The target was a Tox-PL domain-containing protein from Bifidobacterium catulorum.

Target sequence: MGIEDADRGNANPGYWSGNGEYGRNCQSCVPAYEMRRRGYDVIALPLSEDNSTQMAIRSDTTLTWRNPDTGRHPTLFHMHGRDATSTERRIAGRIKPGQRYAMHFGWKGKNNGHIVVVERVPTKGSPIIVVDSQKGRIWKLHEYLHGRDIDYSTLGIYRIDNLELEANAAASLMRARTP

Starting minibinder: SRLERLKRKAEKMNLSQLKAMEEQYARQLQRMLRRPGRNSREEQRELRFLQEAVEYLDDRIREQRKREERQQ

Here is the predicted structure of the unmutated complex.
Amino acid sequence: MGIEDADRGNANPGYWSGNGEYGRNCQSCVPAYEMRRRGYDVIALPLSEDNSTQMAIRSDTTLTWRNPDTGRHPTLFHMHGRDATSTERRIAGRIKPGQRYAMHFGWKGKNNGHIVVVERVPTKGSPIIVVDSQKGRIWKLHEYLHGRDIDYSTLGIYRIDNLELEANAAASLMRARTP
Amino acid sequence: SRLERLKRKAEKMNLSQLKAMEEQYARQLQRMLRRPGRNSREEQRELRFLQEAVEYLDDRIREQRKREERQQ
Repeated sequence: MGIEDADRGNANPGYWSGNGEYGRNCQSCVPAYEMRRRGYDVIALPLSEDNSTQMAIRSDTTLTWRNPDTGRHPTLFHMHGRDATSTERRIAGRIKPGQRYAMHFGWKGKNNGHIVVVERVPTKGSPIIVVDSQKGRIWKLHEYLHGRDIDYSTLGIYRIDNLELEANAAASLMRARTP
Repeated sequence: SRLERLKRKAEKMNLSQLKAMEEQYARQLQRMLRRPGRNSREEQRELRFLQEAVEYLDDRIREQRKREERQQ
């Protein structure tokens, strides 16, 4: 499934529903987007504070995934950039064409954050994009980083296109879309 | 429905039986998701069933664990 079909509001269609829990579910939107890229017509579930798996993953999004070769969860790799420009350079130095990463960060001056997909497209120029599936928006990495008050000391990435989804995450974070 | 039959079967299970059943469906779900999706109606229905089954059994296991703790 291509980038446009996997997102453009298709991963989190409930965002415009009037239920605010679809604006608090970014940790579910990332895996929903990835599974859509893998050909599964799934949508993110809204945040449910009664769901212990969702709440655990909200605290540590790496619990979503396992490495099929090692059985371990991925490790967040902190970028340690000082600003948008140095952070962009460090991300570009790590992501290879065709790879998809989760990118996690906090907002400057706040105690909360956000998680999105960062993807290096294997086309001419190998551009790096940000797929923010919670809002159904796609950005160039440059535009995304320069347009937001990100606390760069908190920003890290981990590769996801090589991982498999934990069964409890697949059951708790997303659902097969009903036709 | 298939899910309702699963729920009825699970009503009388102890913790060990519930964990075994959940593990069975969890393995099926993981095995399915290792392959690229085919976007077929049959695949969509099976995926939805497996997601609902694993979610239900996880909840049921938590309930049963609490029940067995209170009986001690």

All structures and binding outcomes described here were predicted computationally, and none was measured.

## Round 1: Positions 30, 33 and 44

In the computational screen, Q30→Y/L33→V/Q44→W was predicted to weaken binding sharply. In the parent, here the starting design, Q30 on helix 2 rested against the target's A167, and L33 against its M35 and Y40. Q44, on helix 3, hydrogen-bonded to the target backbone at D41 and R177.

The variant docked differently, with Y30 near the target's D7 and R8, V33 against its I129 and W139, and W44 beside its K140. Losing the original contacts may have dislodged it, though no single substitution could be blamed.

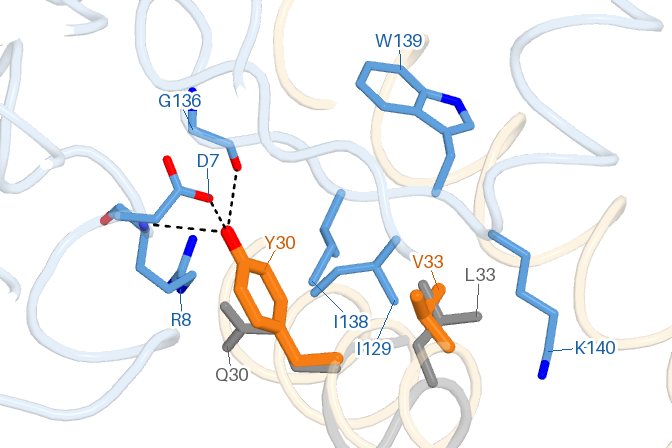
Q30→Y/L33→V near target D7, R8, I129 and W139, with the old binder laid onto the new pose, old side chains in gray, new ones in orange and target residues in blue. Only one of the repeated predictions is pictured each time, with dashes for its possible hydrogen bonds; the text goes by what most predictions agree on, which may be fewer bonds.

## Round 2: Positions 39, 47 and 54

Predicted binding after N39→Q/L47→F/V54→A deteriorated badly, and the variant could not be placed reliably. The parent's loop residue N39 only grazed the target, while L47 and V54 on helix 3 lay against target A176 and A171. Phenylalanine may have crowded one alanine while the shortened residue 54 fell away from the other.

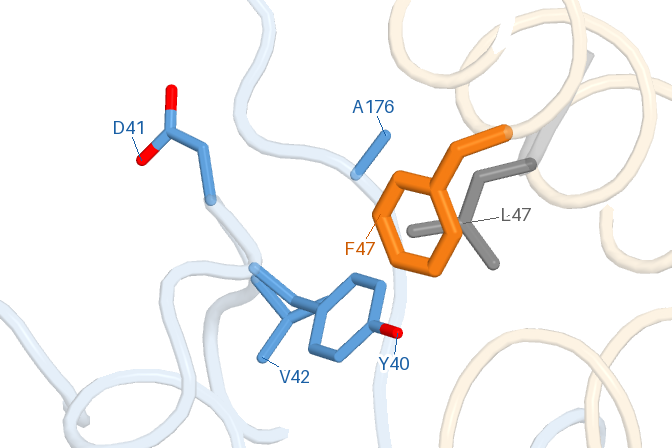
L47→F with target Y40, D41, V42 and A176.

## Round 3: Positions 26, 33 and 43

The A26→I/L33→I/E43→D variant was a much weaker predicted binder than the parent, with no dependable docking. Binder A26 had brushed target A167, while L33 and E43 both leaned on target Y40. Isoleucine branches closer to the backbone than leucine, and aspartate is shorter than glutamate, so either could have spoiled the fit around that ring.

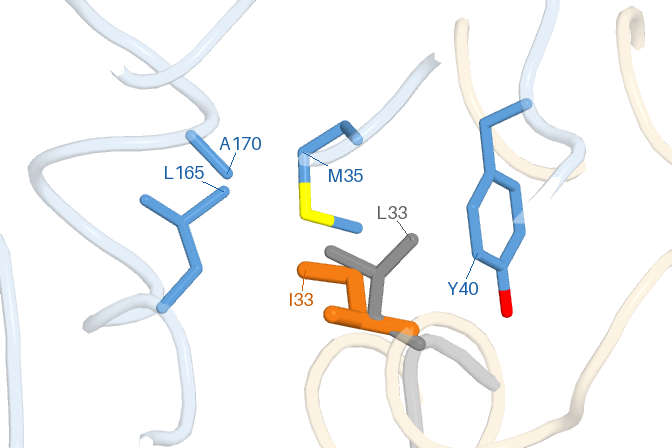
L33→I with target M35, Y40, L165 and A170.

## Round 4: Positions 33 and 62

L33→E/R62→M was predicted to weaken binding greatly and left the binder's position uncertain. It put a charge where leucine had met the target's M35 and Y40, and removed the arginine on helix 3 that hydrogen-bonded to target S52. Burying a carboxylate against nonpolar groups is usually costly, which made L33→E a plausible culprit.

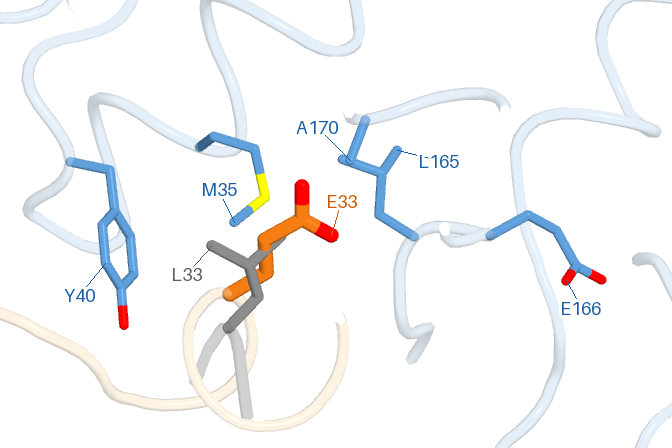
L33→E near target M35, Y40 and L165, with the variant laid onto the parent's pose.

## Round 5: Positions 32, 33 and 44

Modelled binding fell steeply after M32→E/L33→R/Q44→K, and no credible complex emerged. Both hydrophobic binder residues covering target Y40 had become charged. Lysine also lacks the amide with which binder Q44 had engaged the target backbone, so two parts of the interface were probably disturbed at once.

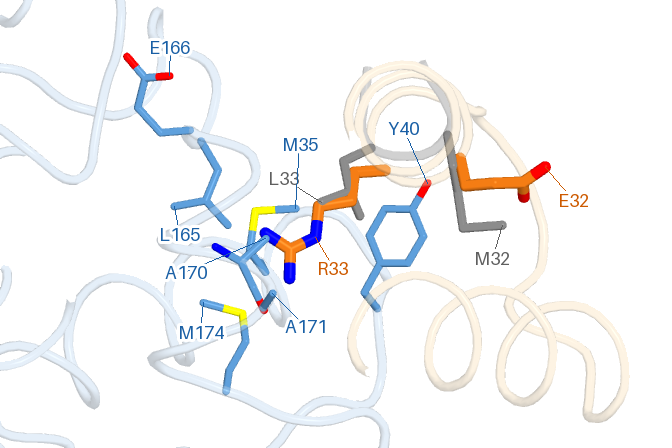
L33→R/M32→E near target M35, Y40 and A170, with the variant laid onto the parent's pose.

## Round 6: Positions 33 and 62

The L33→I/R62→L variant was predicted to bind far more weakly than the parent and had no trustworthy placement. Leucine at 62 could not keep the hydrogen bond to target S52. Still, L33→I had now appeared in two large losses with different partners, suggesting that the site by target M35 and Y40 was sensitive to shape as well as polarity.

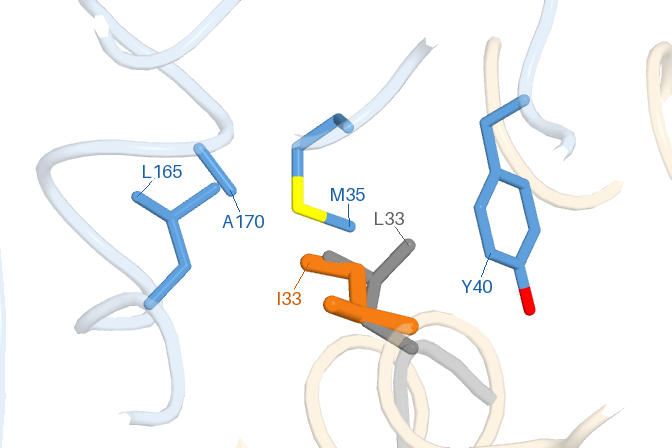
L33→I near target M35, Y40 and L165, with the variant laid onto the parent's pose.

## Round 7: Positions 35 and 37

The screen predicted that R35→G/G37→P would strengthen binding, and this variant became the parent. Both residues lay in the loop between helices 2 and 3. Binder residue 35 bonded to target Y40 through its backbone, so glycine kept that interaction. P37 gave up glycine's backbone hydrogen bond to target R38 and nestled against target G39 and Y40.

Nearby, the binder's L33 gained a backbone hydrogen bond to Y40, and its N39 engaged target G39 and Y40. Contacts from binder E43 to target Y40 and from binder R48 to target R175 lapsed. Glycine permits unusual backbone angles and proline restricts them, so together they may have settled the loop around the tyrosine.

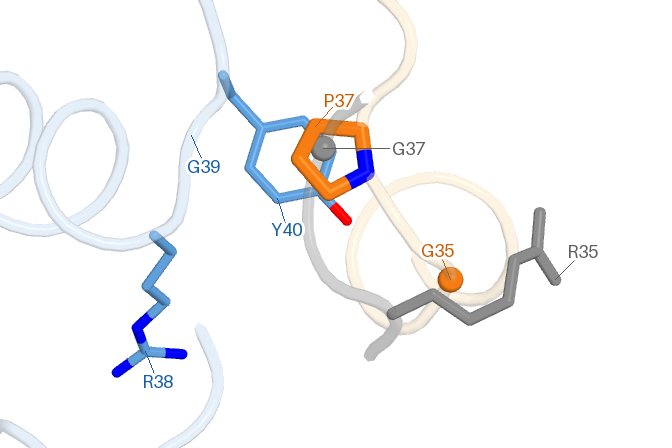
G37→P/R35→G with target R38, G39 and Y40.

## Round 8: Positions 48 and 55

Predicted binding remained comparable after R48→K/E55→G, and the parent was kept. On helix 3, K48 lay along target R175, giving up arginine's hydrogen bond to the target's A176 backbone and its contact with T178. G55 lost glutamate's salt bridge to R175 and hydrogen bond to target N51. Those polar interactions seemed dispensable, perhaps because water competed for the same partners.

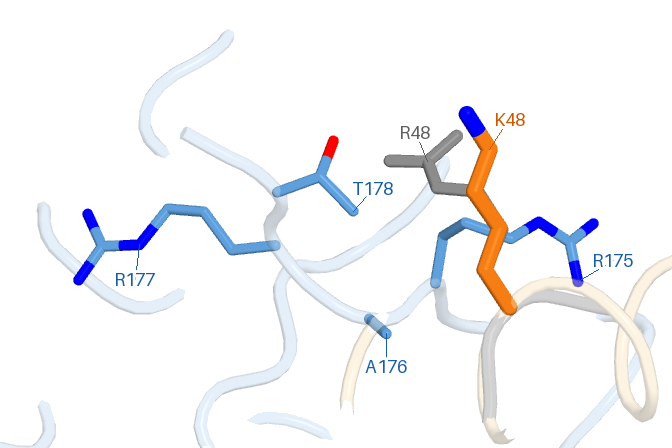
R48→K with target R175, A176, R177 and T178.

## Round 9: Positions 22, 55 and 68

The E22→H/E55→A/E68→I variant was a stronger predicted binder than the parent and replaced it. On helix 2, E22 had made no lasting contact, whereas H22 hydrogen-bonded to target N168. A55 shed the salt bridge but stayed against target A171, and residue 68 remained clear of the target.

The binder's D58 also gained a hydrogen bond to target T53 and a contact with N168. Better engagement around N168 was a reasonable explanation, as was alanine's preference for helices, but the three substitutions were not separated.

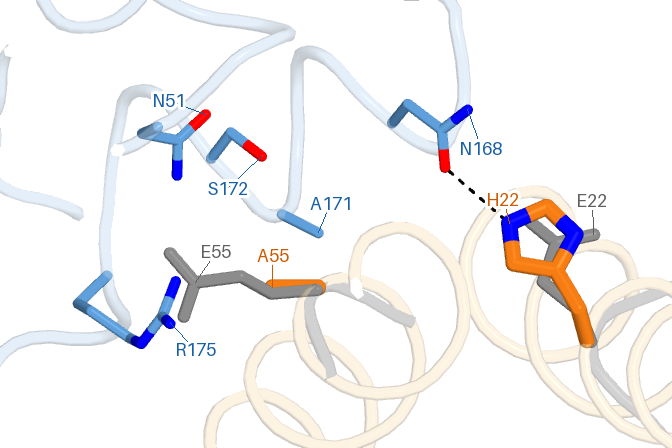
E55→A/E22→H with target N51, N168, A171 and R175.

## Round 10: Positions 34, 39 and 44

R34→K/N39→E/Q44→E was predicted to weaken binding severely, leaving no convincing bound arrangement. In the parent, R34 formed a salt bridge with target E164, which lysine could in principle retain. N39 hydrogen-bonded to the target backbone at G39 and D41, and Q44 did so at D41 and R177. Glutamate side chains normally cannot donate hydrogen bonds, and two new negative charges near target D41 may have added repulsion.

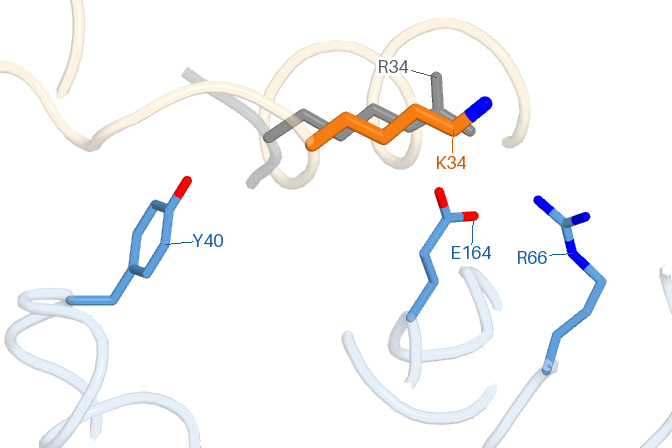
R34→K with target Y40, R66 and E164.

## Round 11: Positions 37 and 58

Computed binding deteriorated after P37→F/D58→G. Binder F37 still touched target Y40 but no longer G39, and binder N39 lost its close fit against target D41. G58 gave up the hydrogen bonds to target T53 and N168. A looser loop, a glycine destabilizing helix 3, or both could have outweighed the new hydrogen bonds from binder Q30 and R62.

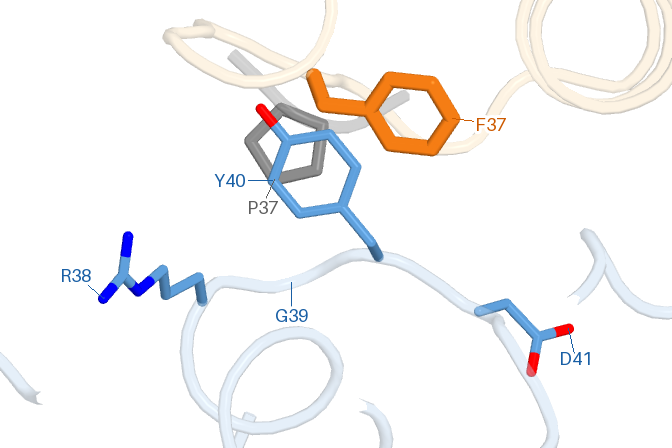
P37→F with target R38, G39, Y40 and D41.

## Round 12: Positions 26 and 33

The A26→D/L33→Y variant was a far weaker predicted binder than the parent. Binder Y33 kept the contacts with target M35 and Y40 and reached L165 and A170 as well, while D26 pressed against target A167. However, binder M32 lost its backbone hydrogen bond to Y40, and D58 fitted less closely against target N168.

The contacts alone did not explain so large a drop. The bigger ring may have strained the fit, or aspartate may have been poorly suited to a nonpolar neighbor.

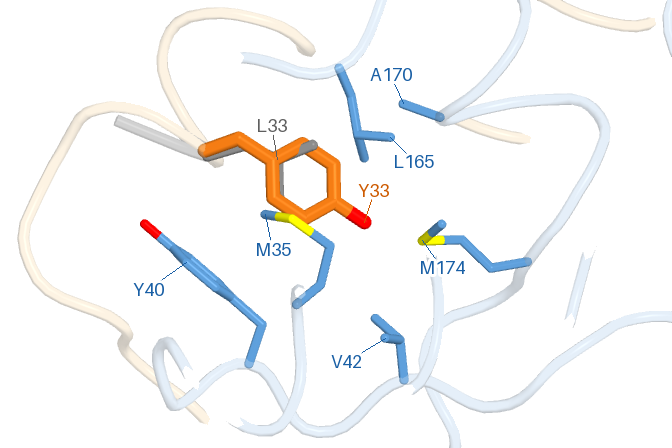
L33→Y with target M35, Y40, L165 and A170.

## Round 13: Positions 22, 29 and 52

In the screen, H22→S/L29→Y/E52→Q was predicted to weaken binding. Binder S22 lost the hydrogen bond to target N168, and Q52 no longer lay along target R175. On helix 2, Y29 left leucine's spot by target A167, reaching A170 and A171 and bonding to the M174 backbone.

Although some contacts formed elsewhere, binder L33 parted from target M35, and binder M32 and Q44 each lost a hydrogen bond. The bulky tyrosine may have displaced its neighbors.

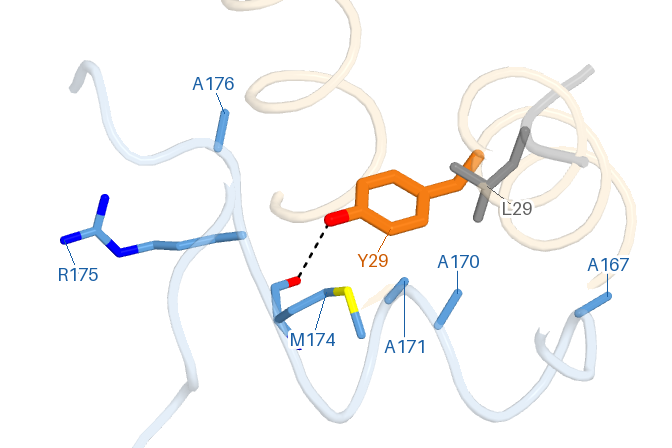
L29→Y with target A167, A170, A171 and M174.

## Round 14: Positions 47 and 58

Modelled binding was about the same after L47→M/D58→V, so the parent stayed. Flexible M47 preserved the contact with target A176 and extended to Y40. V58 only skimmed target T53 and N168, and binder R62 lost its hydrogen bond to T53. Either this polar cluster mattered little or methionine made up for its loss.

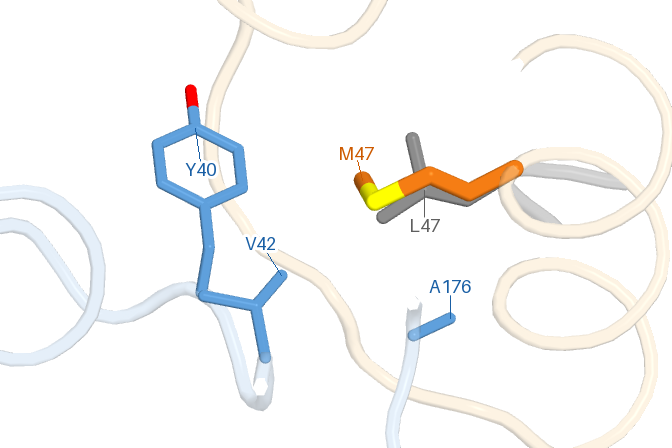
L47→M with target Y40, V42 and A176.

## Round 15: Positions 26, 47 and 55

The A26→S/L47→M/A55→R variant was essentially no different from the parent in predicted binding and was not adopted. Binder S26 remained at the fringe of target A167, M47 again met target A176, and R55 hydrogen-bonded to the target's A171 backbone. Binder Q44 and R48 gained contacts near the target's C terminus, while L29, M32 and E52 lost some. Position 55 appeared to accept very different side chains.

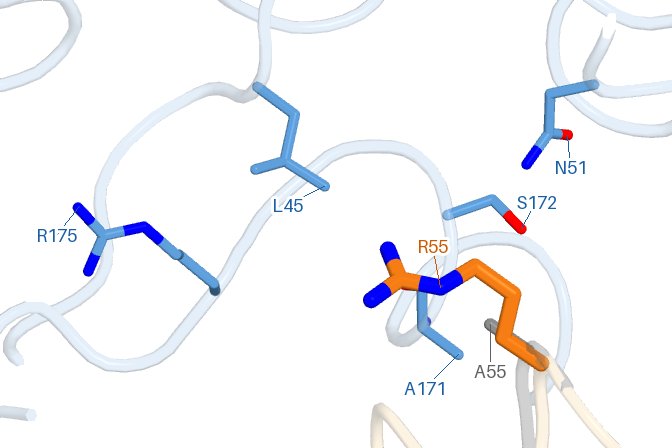
A55→R with target N51, A171, S172 and R175.

## Round 16: Positions 34, 51 and 58

R34→S/Q51→L/D58→N was predicted to weaken binding. Binder S34 reduced the salt bridge with target E164 to a hydrogen bond, and N58 bonded to target N168 but not T53. On helix 3, Q51 had hydrogen-bonded to the target backbone at A170, M174 and A176. Leucine occupied much the same space without making those bonds. Leaving those backbone groups unpaired was a likely cost, though the other substitutions may have contributed.

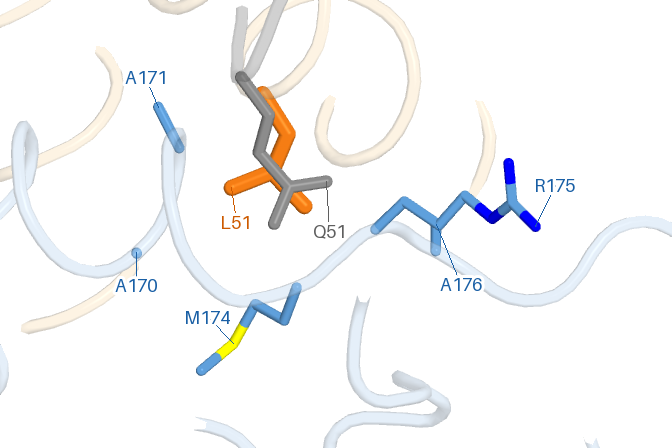
Q51→L with target A170, M174, R175 and A176.

## What the predictions favored

The best design came from round 9. It carried E22→H/R35→G/G37→P/E55→A/E68→I, had a confidently modelled interface, and was predicted to bind better than the starting design.

Final sequence: SRLERLKRKAEKMNLSQLKAMHEQYARQLQRMLRGPPRNSREEQRELRFLQEAVAYLDDRIREQRKRIERQQ

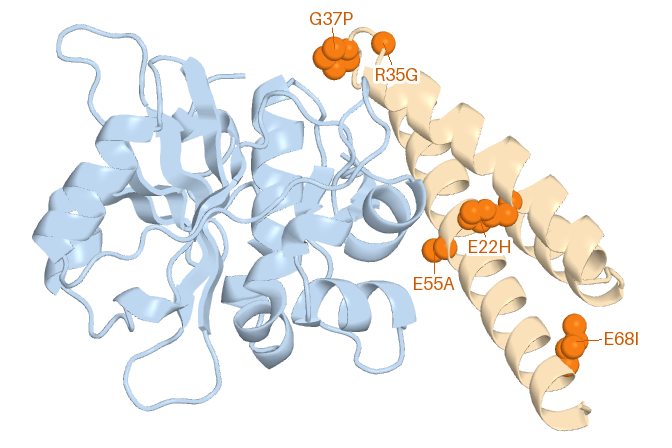
The final complex, with the target in pale blue, the binder in pale orange and side chains that differ from the start as orange spheres.

Because substitutions always came in groups, each preference below is an inference. The predictions favored a close wrap around target Y40, with hydrophobic M32 and L33 on the binder's helix 2 and G35 and P37 in its loop. Every variant that replaced L33, whether with a branched, charged or aromatic residue, fared far worse.

They also favored binder amides at N39, Q44 and Q51, which can pair with the target backbone around G39, D41 and A170 to R177. Over the target's A167, A171 and A176, they favored aliphatic side chains such as the binder's L29, V54 and L47, with methionine acceptable at 47. Binder H22 facing target N168, R34 facing E164 and R62 near S52 and T53 appeared worth keeping, while positions 48, 55 and 58 allowed some freedom.

The predictions argued against charges at binder positions 32 and 33, acids in place of the backbone-binding amides, and aromatic rings at 29, 33, 37 or 47, even where a larger side chain touched more of the target.